# Antibody Fv design against a Pseudomonas DUF2513 domain-containing protein

The target was a DUF2513 domain-containing protein from Pseudomonas.

Target sequence: MYRDKAIAKQILLWMEANTPAFGSQEIVIREGALGANADLPVFSYHMEILVSGGYLTKVKSEVSGFYQLTWKGHDLIPTL

Starting Fv, with heavy (HC) and light (LC) chains each numbered sequentially: VH: EVQLVESGGGLVQPGGSLRLSCAASEFTLSDYIMSWVRQAPGKGLEWVSVIFIYGTTDYADSVKGRFTISRDSSKNTLYLQMNSLRAEDTAVYYCARSYLGNYFDYWGQGTLVTVSS VL: DIQMTQPPSPLFASVGDRVTITCRASQSIYNFLAWYQQKPGKAPKLLIYKASNLQSGVPSRFSGSGSETEFTLTISSLQPDDFATYYCQQDLKAPFTFGQGTKVEIK

This is the structural model for those sequences.
Amino acid sequence: MYRDKAIAKQILLWMEANTPAFGSQEIVIREGALGANADLPVFSYHMEILVSGGYLTKVKSEVSGFYQLTWKGHDLIPTL
Amino acid sequence: EVQLVESGGGLVQPGGSLRLSCAASEFTLSDYIMSWVRQAPGKGLEWVSVIFIYGTTDYADSVKGRFTISRDSSKNTLYLQMNSLRAEDTAVYYCARSYLGNYFDYWGQGTLVTVSS
Amino acid sequence: DIQMTQPPSPLFASVGDRVTITCRASQSIYNFLAWYQQKPGKAPKLLIYKASNLQSGVPSRFSGSGSETEFTLTISSLQPDDFATYYCQQDLKAPFTFGQGTKVEIK
Repeated sequence: MYRDKAIAKQILLWMEANTPAFGSQEIVIREGALGANADLPVFSYHMEILVSGGYLTKVKSEVSGFYQLTWKGHDLIPTL
Repeated sequence: EVQLVESGGGLVQPGGSLRLSCAASEFTLSDYIMSWVRQAPGKGLEWVSVIFIYGTTDYADSVKGRFTISRDSSKNTLYLQMNSLRAEDTAVYYCARSYLGNYFDYWGQGTLVTVSS
Repeated sequence: DIQMTQPPSPLFASVGDRVTITCRASQSIYNFLAWYQQKPGKAPKLLIYKASNLQSGVPSRFSGSGSETEFTLTISSLQPDDFATYYCQQDLKAPFTFGQGTKVEIK
């Protein structure tokens, strides 16, 4: 699975513009940023490496699967 | 100023085909999410299709399998190929731009498609 | 699909009136809601995005509020230029559905 910087950038840009304080669900991020027909394994891979890299974080909520952009994530956008 | 200009509308018989074009100026079309939205005479707005920046596409169920959205970066133009046209496809077709959401900040003036015997 | 419902049209009003137009989503769309104005023979114009953000160039008499499933477009003092049809649209997920529209007509 190759890292695609364009996919990573679009995820981060979408989240910067659209994610409220309580975070966004993974399915909402995928459908809003890339479309419902985006390759799910490719999307999931990029979410995982953005989280493990510290650019996204999982938000504690009563509903699991919410993500939020970190300070490092904001800073990464202009480099991509 | 940002401009979107649709063309290619006209009168076509049921079962026929038509290709709509939307020429974009003052922005690079492939950097944006582009949609087609239609409005039947005297009716409301209906989203038809989208092409995302990465080229993934989606369609309203009513047109899926019959319509194809595409773009040509070298011509800065969006297309809608419409096949197997039906009377209910009669509408003004708008191209519309989105960036970091799927709300439409710029619209063309539309092109009329009439599907009639 | 997420259904968007607007109140029965037309809505009759006079210049100077405070006009409110409501929009209801069939499920939570958080704040992924836009409002458009359309005049006869013209393309729609974006007024409000993400429920409450005023689009650049739109007069400040327009405002949006609401979240989840209930949303309101408000015109604080109706002007002659504001007689038009208003559509809400959810942009949470495709299909990006519109309400049926609310026409504001002169009383």

All structures and binding effects here, however plausible, were computed rather than measured.

## 1. HC Leu100→Val

With HC Leu100→Val in CDR-H3, the variant was a poorer predicted binder than its parent, the starting design. Leucine had rested against target Leu13 and Ala17. Valine kept Ala17 and a backbone hydrogen bond to target Asn18 but lost Leu13, suggesting that the shorter, β-branched side chain fitted this helix less well.

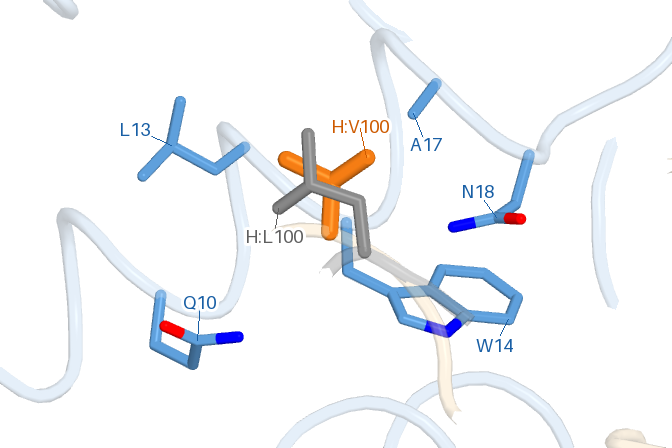
HC Leu100→Val beside target Leu13, Ala17 and Asn18, with the old side chain gray, the new one orange and target residues blue. The close-ups each come from a single predicted structure, whose polar contacts are dashed; the text goes by what most predictions agree on, which may be fewer bonds.

## 2. HC Tyr99→His

HC Tyr99→His, also in CDR-H3, made a far poorer predicted binder. Tyrosine had only grazed target Leu13, and the variant could not be placed reliably on the target. So faint a contact did not explain the loss; tyrosine may have supported the loop's shape.

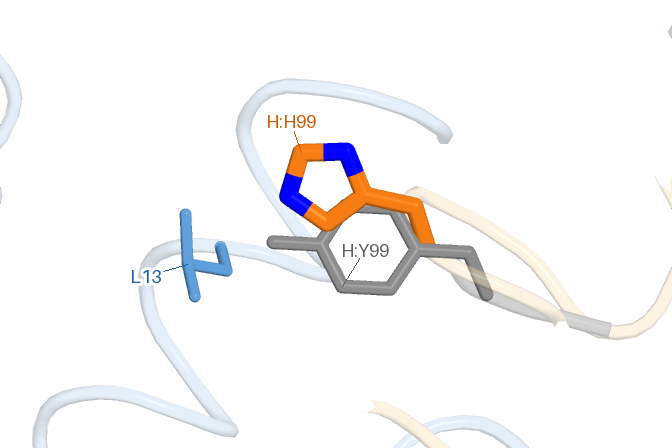
HC Tyr99→His near target Leu13.

## 3. HC Thr57→Glu and HC Gly101→Phe

Combining HC Thr57→Glu in CDR-H2 with HC Gly101→Phe in CDR-H3 gave a much poorer predicted binder, with no dependable binding mode. Thr57 had hydrogen-bonded through its backbone to target Asn37, while Gly101 had brushed target Asn18. A bulky ring might have crowded that spot, but neither edit was tested alone.

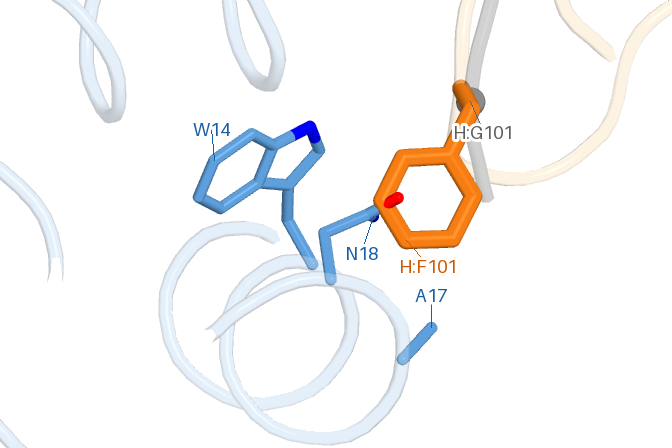
HC Gly101→Phe overlaid on the parent's pose, near target Trp14, Ala17 and Asn18.

## 4. LC Leu92→Phe

The CDR-L3 edit LC Leu92→Phe produced a far poorer predicted binder. Leucine had made hydrophobic contact with target Val28, whereas the variant's placement was uncertain. The larger, rigid ring may not have fitted there.

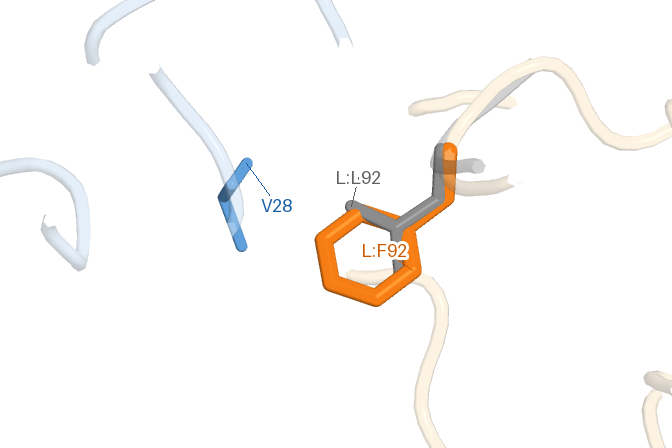
LC Leu92→Phe overlaid on the parent's pose, beside target Val28.

## 5. LC Lys93→Arg

LC Lys93→Arg in CDR-L3 yielded a far better predicted binder, which became the parent. Lysine had hardly reached target Glu31, but arginine formed a salt bridge with it, probably helped by its longer reach and broad guanidinium group. Elsewhere, HC Tyr54 gave up target Leu34 and hydrogen-bonded to target Asp4, and LC Tyr30 gained a hydrogen bond to target Gln25.

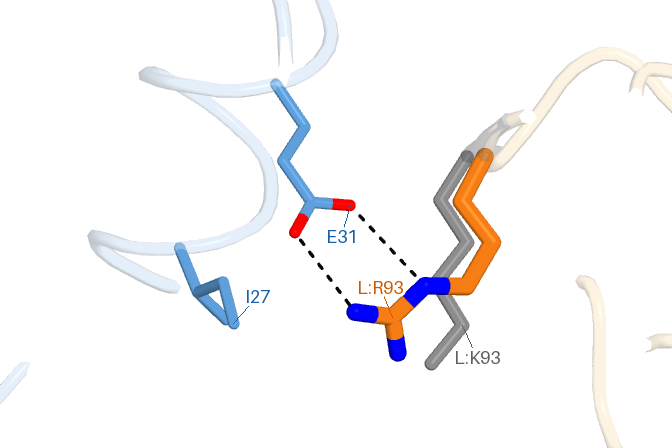
LC Lys93→Arg near target Ile27 and Glu31.

## 6. HC Thr56→Val and HC Leu100→Val

The variant carrying HC Thr56→Val in CDR-H2 and HC Leu100→Val was a poorer predicted binder. Val56 lay against target Asn37 and Ala38 but lacked threonine's hydrogen bond to the target Leu34 backbone. Val100 kept leucine's contacts this time. The LC Arg93 salt bridge and the hydrogen bonds from HC Tyr54 and LC Tyr30 disappeared, so the cost may have been spread across the interface.

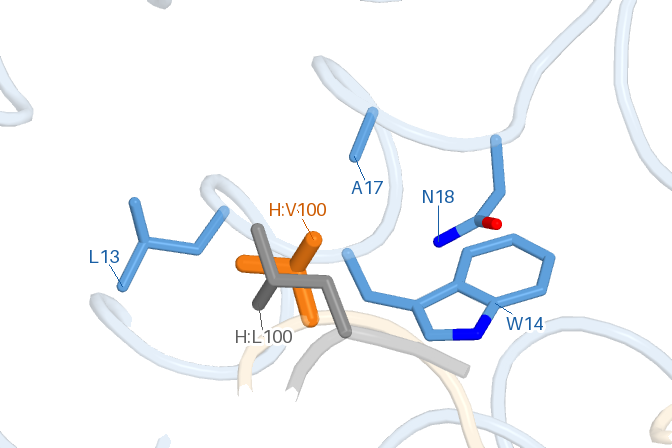
HC Leu100→Val beside target Leu13, Trp14, Ala17 and Asn18.

## 7. HC Tyr54→Leu and HC Asp58→Asn

Together, HC Tyr54→Leu and HC Asp58→Asn in CDR-H2 made a better predicted binder, and both were carried forward. Tyrosine had touched target Ile7 and hydrogen-bonded to Asp4. Leucine gave up that bond and nestled against target Ala6, Ile7 and Gln10, a plausible fit for an aliphatic side chain. Position 58 lost its charge but still only skimmed target Ala36 and Asn37. Either edit could have contributed.

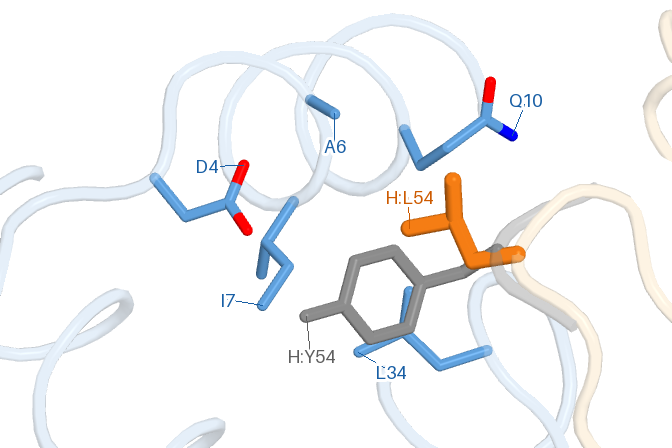
HC Tyr54→Leu among target Asp4, Ala6, Ile7, Gln10 and Leu34.

## 8. LC Ala94→Glu

A better predicted binder, and the next parent, came from LC Ala94→Glu in CDR-L3. Alanine had made no consistent contact. Glutamate reached target Ala36 and hydrogen-bonded to its backbone, presumably as an acceptor. HC Asn58 also gained a hydrogen bond to target Asn37, while HC Phe52 and HC Thr56 picked up target Ala33 and Gly35, respectively. The edit seemed to seat the Fv more closely on this loop.

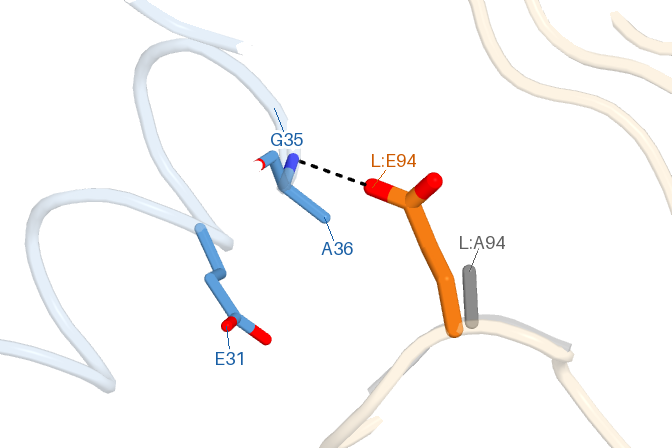
LC Ala94→Glu near target Glu31, Gly35 and Ala36.

## 9. HC Leu54→Ile

After HC Leu54→Ile, the variant was a comparable predicted binder, and the parent was kept. Isoleucine leaned on target Leu34 instead of Ala6, Ile7 and Gln10, and LC Arg93 lost its close packing with target Glu31. One hydrophobic contact patch apparently substituted for another.

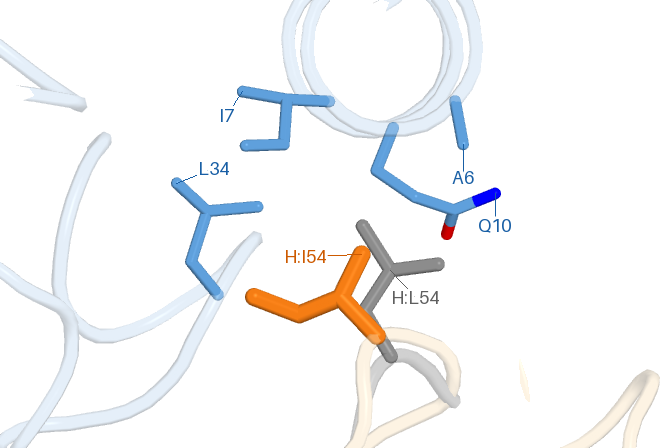
HC Leu54→Ile among target Ala6, Ile7, Gln10 and Leu34.

## 10. HC Leu54→Gly

HC Leu54→Gly left a poorer predicted binder. Of leucine's contacts, only a faint touch on target Gln10 remained. HC Thr56 also lost target Gly35 and its hydrogen bond to the Leu34 backbone. Removing the side chain probably both uncovered the helix and loosened CDR-H2.

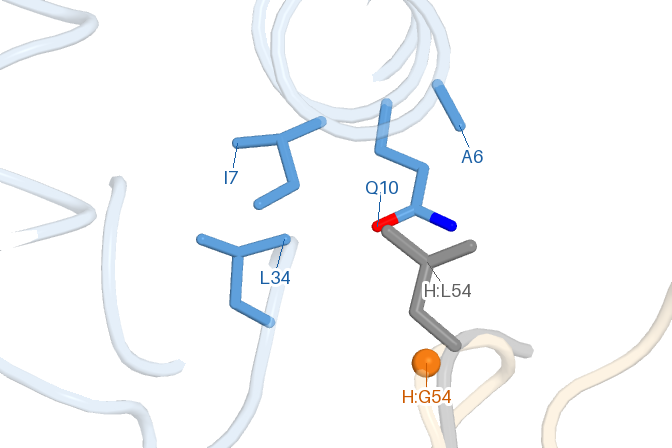
HC Leu54→Gly near target Ala6, Ile7, Gln10 and Leu34.

## 11. LC Tyr30→Leu and LC Glu94→Val

Pairing LC Tyr30→Leu in CDR-L1 with LC Glu94→Val resulted in a poorer predicted binder. Neither new residue held a lasting contact, so tyrosine's light touch on target Phe22 and Gln25 and glutamate's bond to target Ala36 were gone. HC Phe52 lost target Ala33, HC Asn58 lost its bond to Asn37, and LC Arg93 packed less closely on Glu31. Valine's inability to form a side-chain hydrogen bond was a likely, though not isolated, cause.

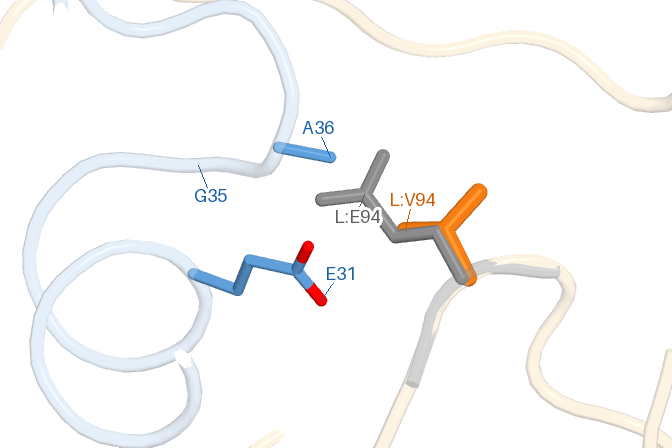
LC Glu94→Val near target Glu31, Gly35 and Ala36.

## 12. HC Leu54→Arg and HC Leu100→Ile

HC Leu54→Arg with HC Leu100→Ile was a much poorer predicted binder, for which no trustworthy pose emerged. Both leucines had lain against the same target helix. A charge beside target Ile7 or β-branching beside target Leu13 could have been responsible.

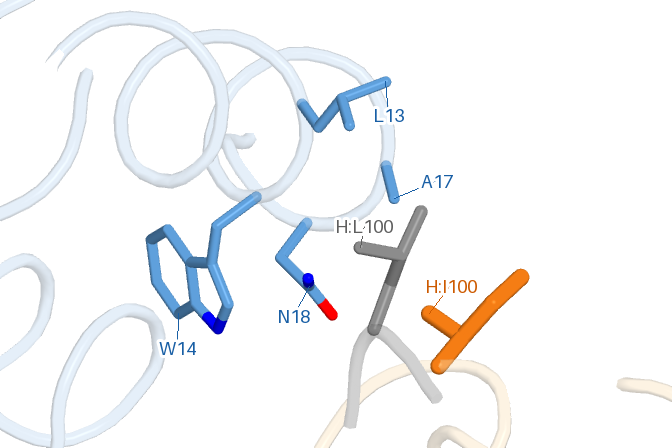
HC Leu100→Ile overlaid on the parent's pose, near target Leu13, Trp14, Ala17 and Asn18.

## 13. LC Glu94→Lys

The charge reversal LC Glu94→Lys made a far poorer predicted binder. Lysine still touched target Ala36 but lost the hydrogen bond to its backbone. HC Asn58 shifted its bond from target Asn37 to the Ala36 backbone, HC Phe52 left target Ala33, and LC Arg93 gained target Ile27. The position appeared to favor an acceptor, and a positive charge next to LC Arg93 may have added to the cost.

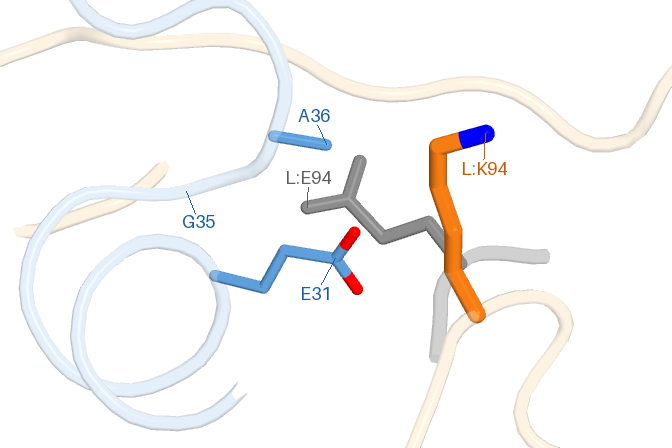
LC Glu94→Lys near target Glu31, Gly35 and Ala36.

## 14. HC Leu54→Tyr and LC Tyr30→Phe

With HC Leu54→Tyr and LC Tyr30→Phe, the variant was a poorer predicted binder. Tyr54 hydrogen-bonded to the target Ala6 backbone and contacted Ala6, Gln10 and Leu34, but lost Ile7. Phe30 had no persistent contact. HC Ile53 lost target Gln10, and LC Arg93 its packing with target Glu31. The ring at 54 may have displaced its neighbor, although the edits' effects could not be separated.

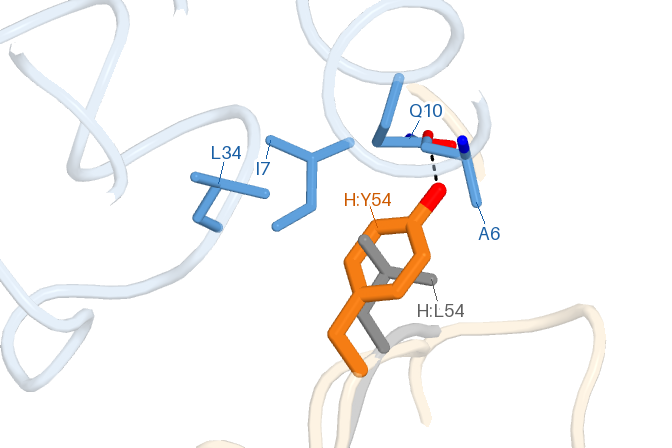
HC Leu54→Tyr among target Ala6, Ile7, Gln10 and Leu34.

## 15. HC Thr56→Val

On its own, HC Thr56→Val was neither a better nor a poorer predicted binder, and the parent stayed. Valine lost the hydrogen bond to the target Leu34 backbone, kept Gly35 and Asn37, and added Ala38. Nonpolar contact evidently could offset the missing hydroxyl, hinting that HC Leu100→Val was the costlier edit in variant 6.

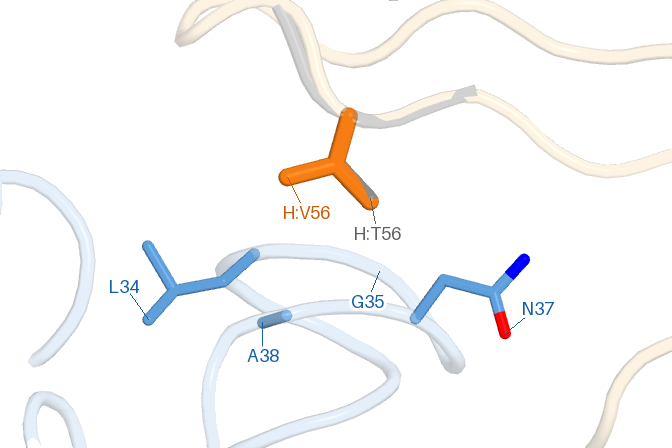
HC Thr56→Val beside target Leu34, Gly35, Asn37 and Ala38.

## 16. HC Leu54→Trp

HC Leu54→Trp gave a far poorer predicted binder. Tryptophan kept target Ala6, Ile7 and Gln10 and added Leu34, but HC Ile53 lost Gln10 and HC Thr56 lost its bond to the Leu34 backbone. The large indole probably made its contacts by pushing the rest of CDR-H2 out of place.

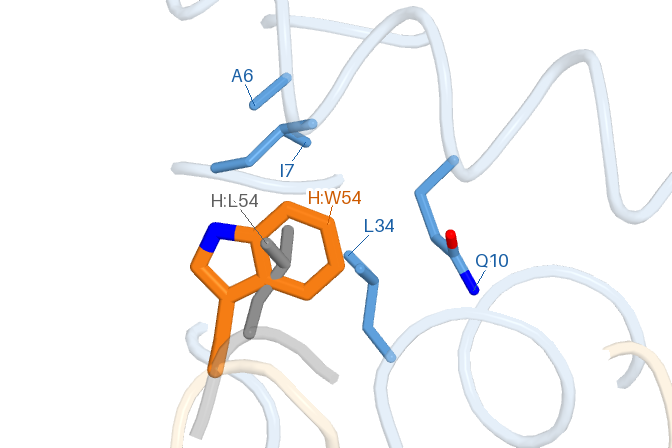
HC Leu54→Trp among target Ala6, Ile7, Gln10 and Leu34.

## 17. HC Thr56→Ile

The HC Thr56→Ile variant was about as good a predicted binder as the parent, which was retained. Isoleucine lost the hydrogen bond and target Gly35 but lay against target Leu34, Asn37 and Ala38. As with valine, hydrophobic contact seemed to compensate.

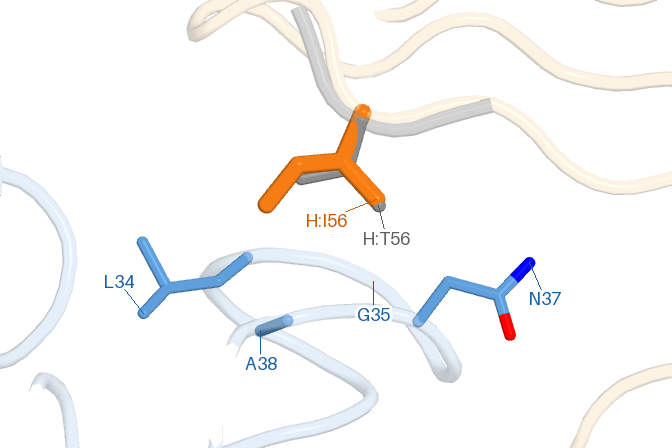
HC Thr56→Ile beside target Leu34, Gly35, Asn37 and Ala38.

## Final design and target preferences

The best design was variant 8, carrying HC Tyr54→Leu, HC Asp58→Asn, LC Lys93→Arg and LC Ala94→Glu. It was a far better predicted binder than the start, with a confidently modelled interface.

Final sequence: VH: EVQLVESGGGLVQPGGSLRLSCAASEFTLSDYIMSWVRQAPGKGLEWVSVIFILGTTNYADSVKGRFTISRDSSKNTLYLQMNSLRAEDTAVYYCARSYLGNYFDYWGQGTLVTVSS VL: DIQMTQPPSPLFASVGDRVTITCRASQSIYNFLAWYQQKPGKAPKLLIYKASNLQSGVPSRFSGSGSETEFTLTISSLQPDDFATYYCQQDLREPFTFGQGTKVEIK

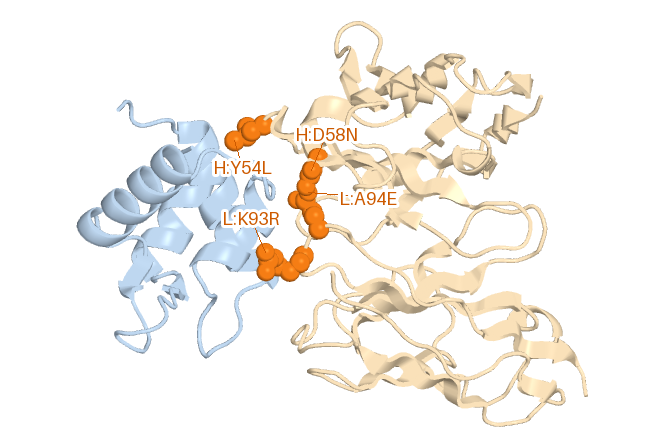
The final complex, with the target pale blue, the Fv pale orange and side chains that differ from the start as orange spheres.

In CDR-L3, the predictions favored arginine at LC 93 to pair with target Glu31, and glutamate at LC 94 to bond with the target Ala36 backbone. They favored medium-sized aliphatic side chains on the target's helices: leucine or isoleucine at HC 54, leucine at HC 100 against Leu13 and Ala17, and leucine at LC 92 against Val28. Threonine, valine and isoleucine served about equally at HC 56.

HC Phe52, Thr57 and Asn58 held the target's Ala33–Asn37 stretch, and HC Ile53 met Gln10. LC Phe32 lay against target Trp14 and Asn18, and LC Lys50 bonded to the Ala17 backbone. None of these was varied alone, so their preferences remained open.

The predictions argued against tryptophan or glycine at HC 54, histidine at HC 99, valine at HC 100, phenylalanine at LC 92 and lysine at LC 94. Overall, they favored side chains that reached a partner without disturbing their neighbors' contacts.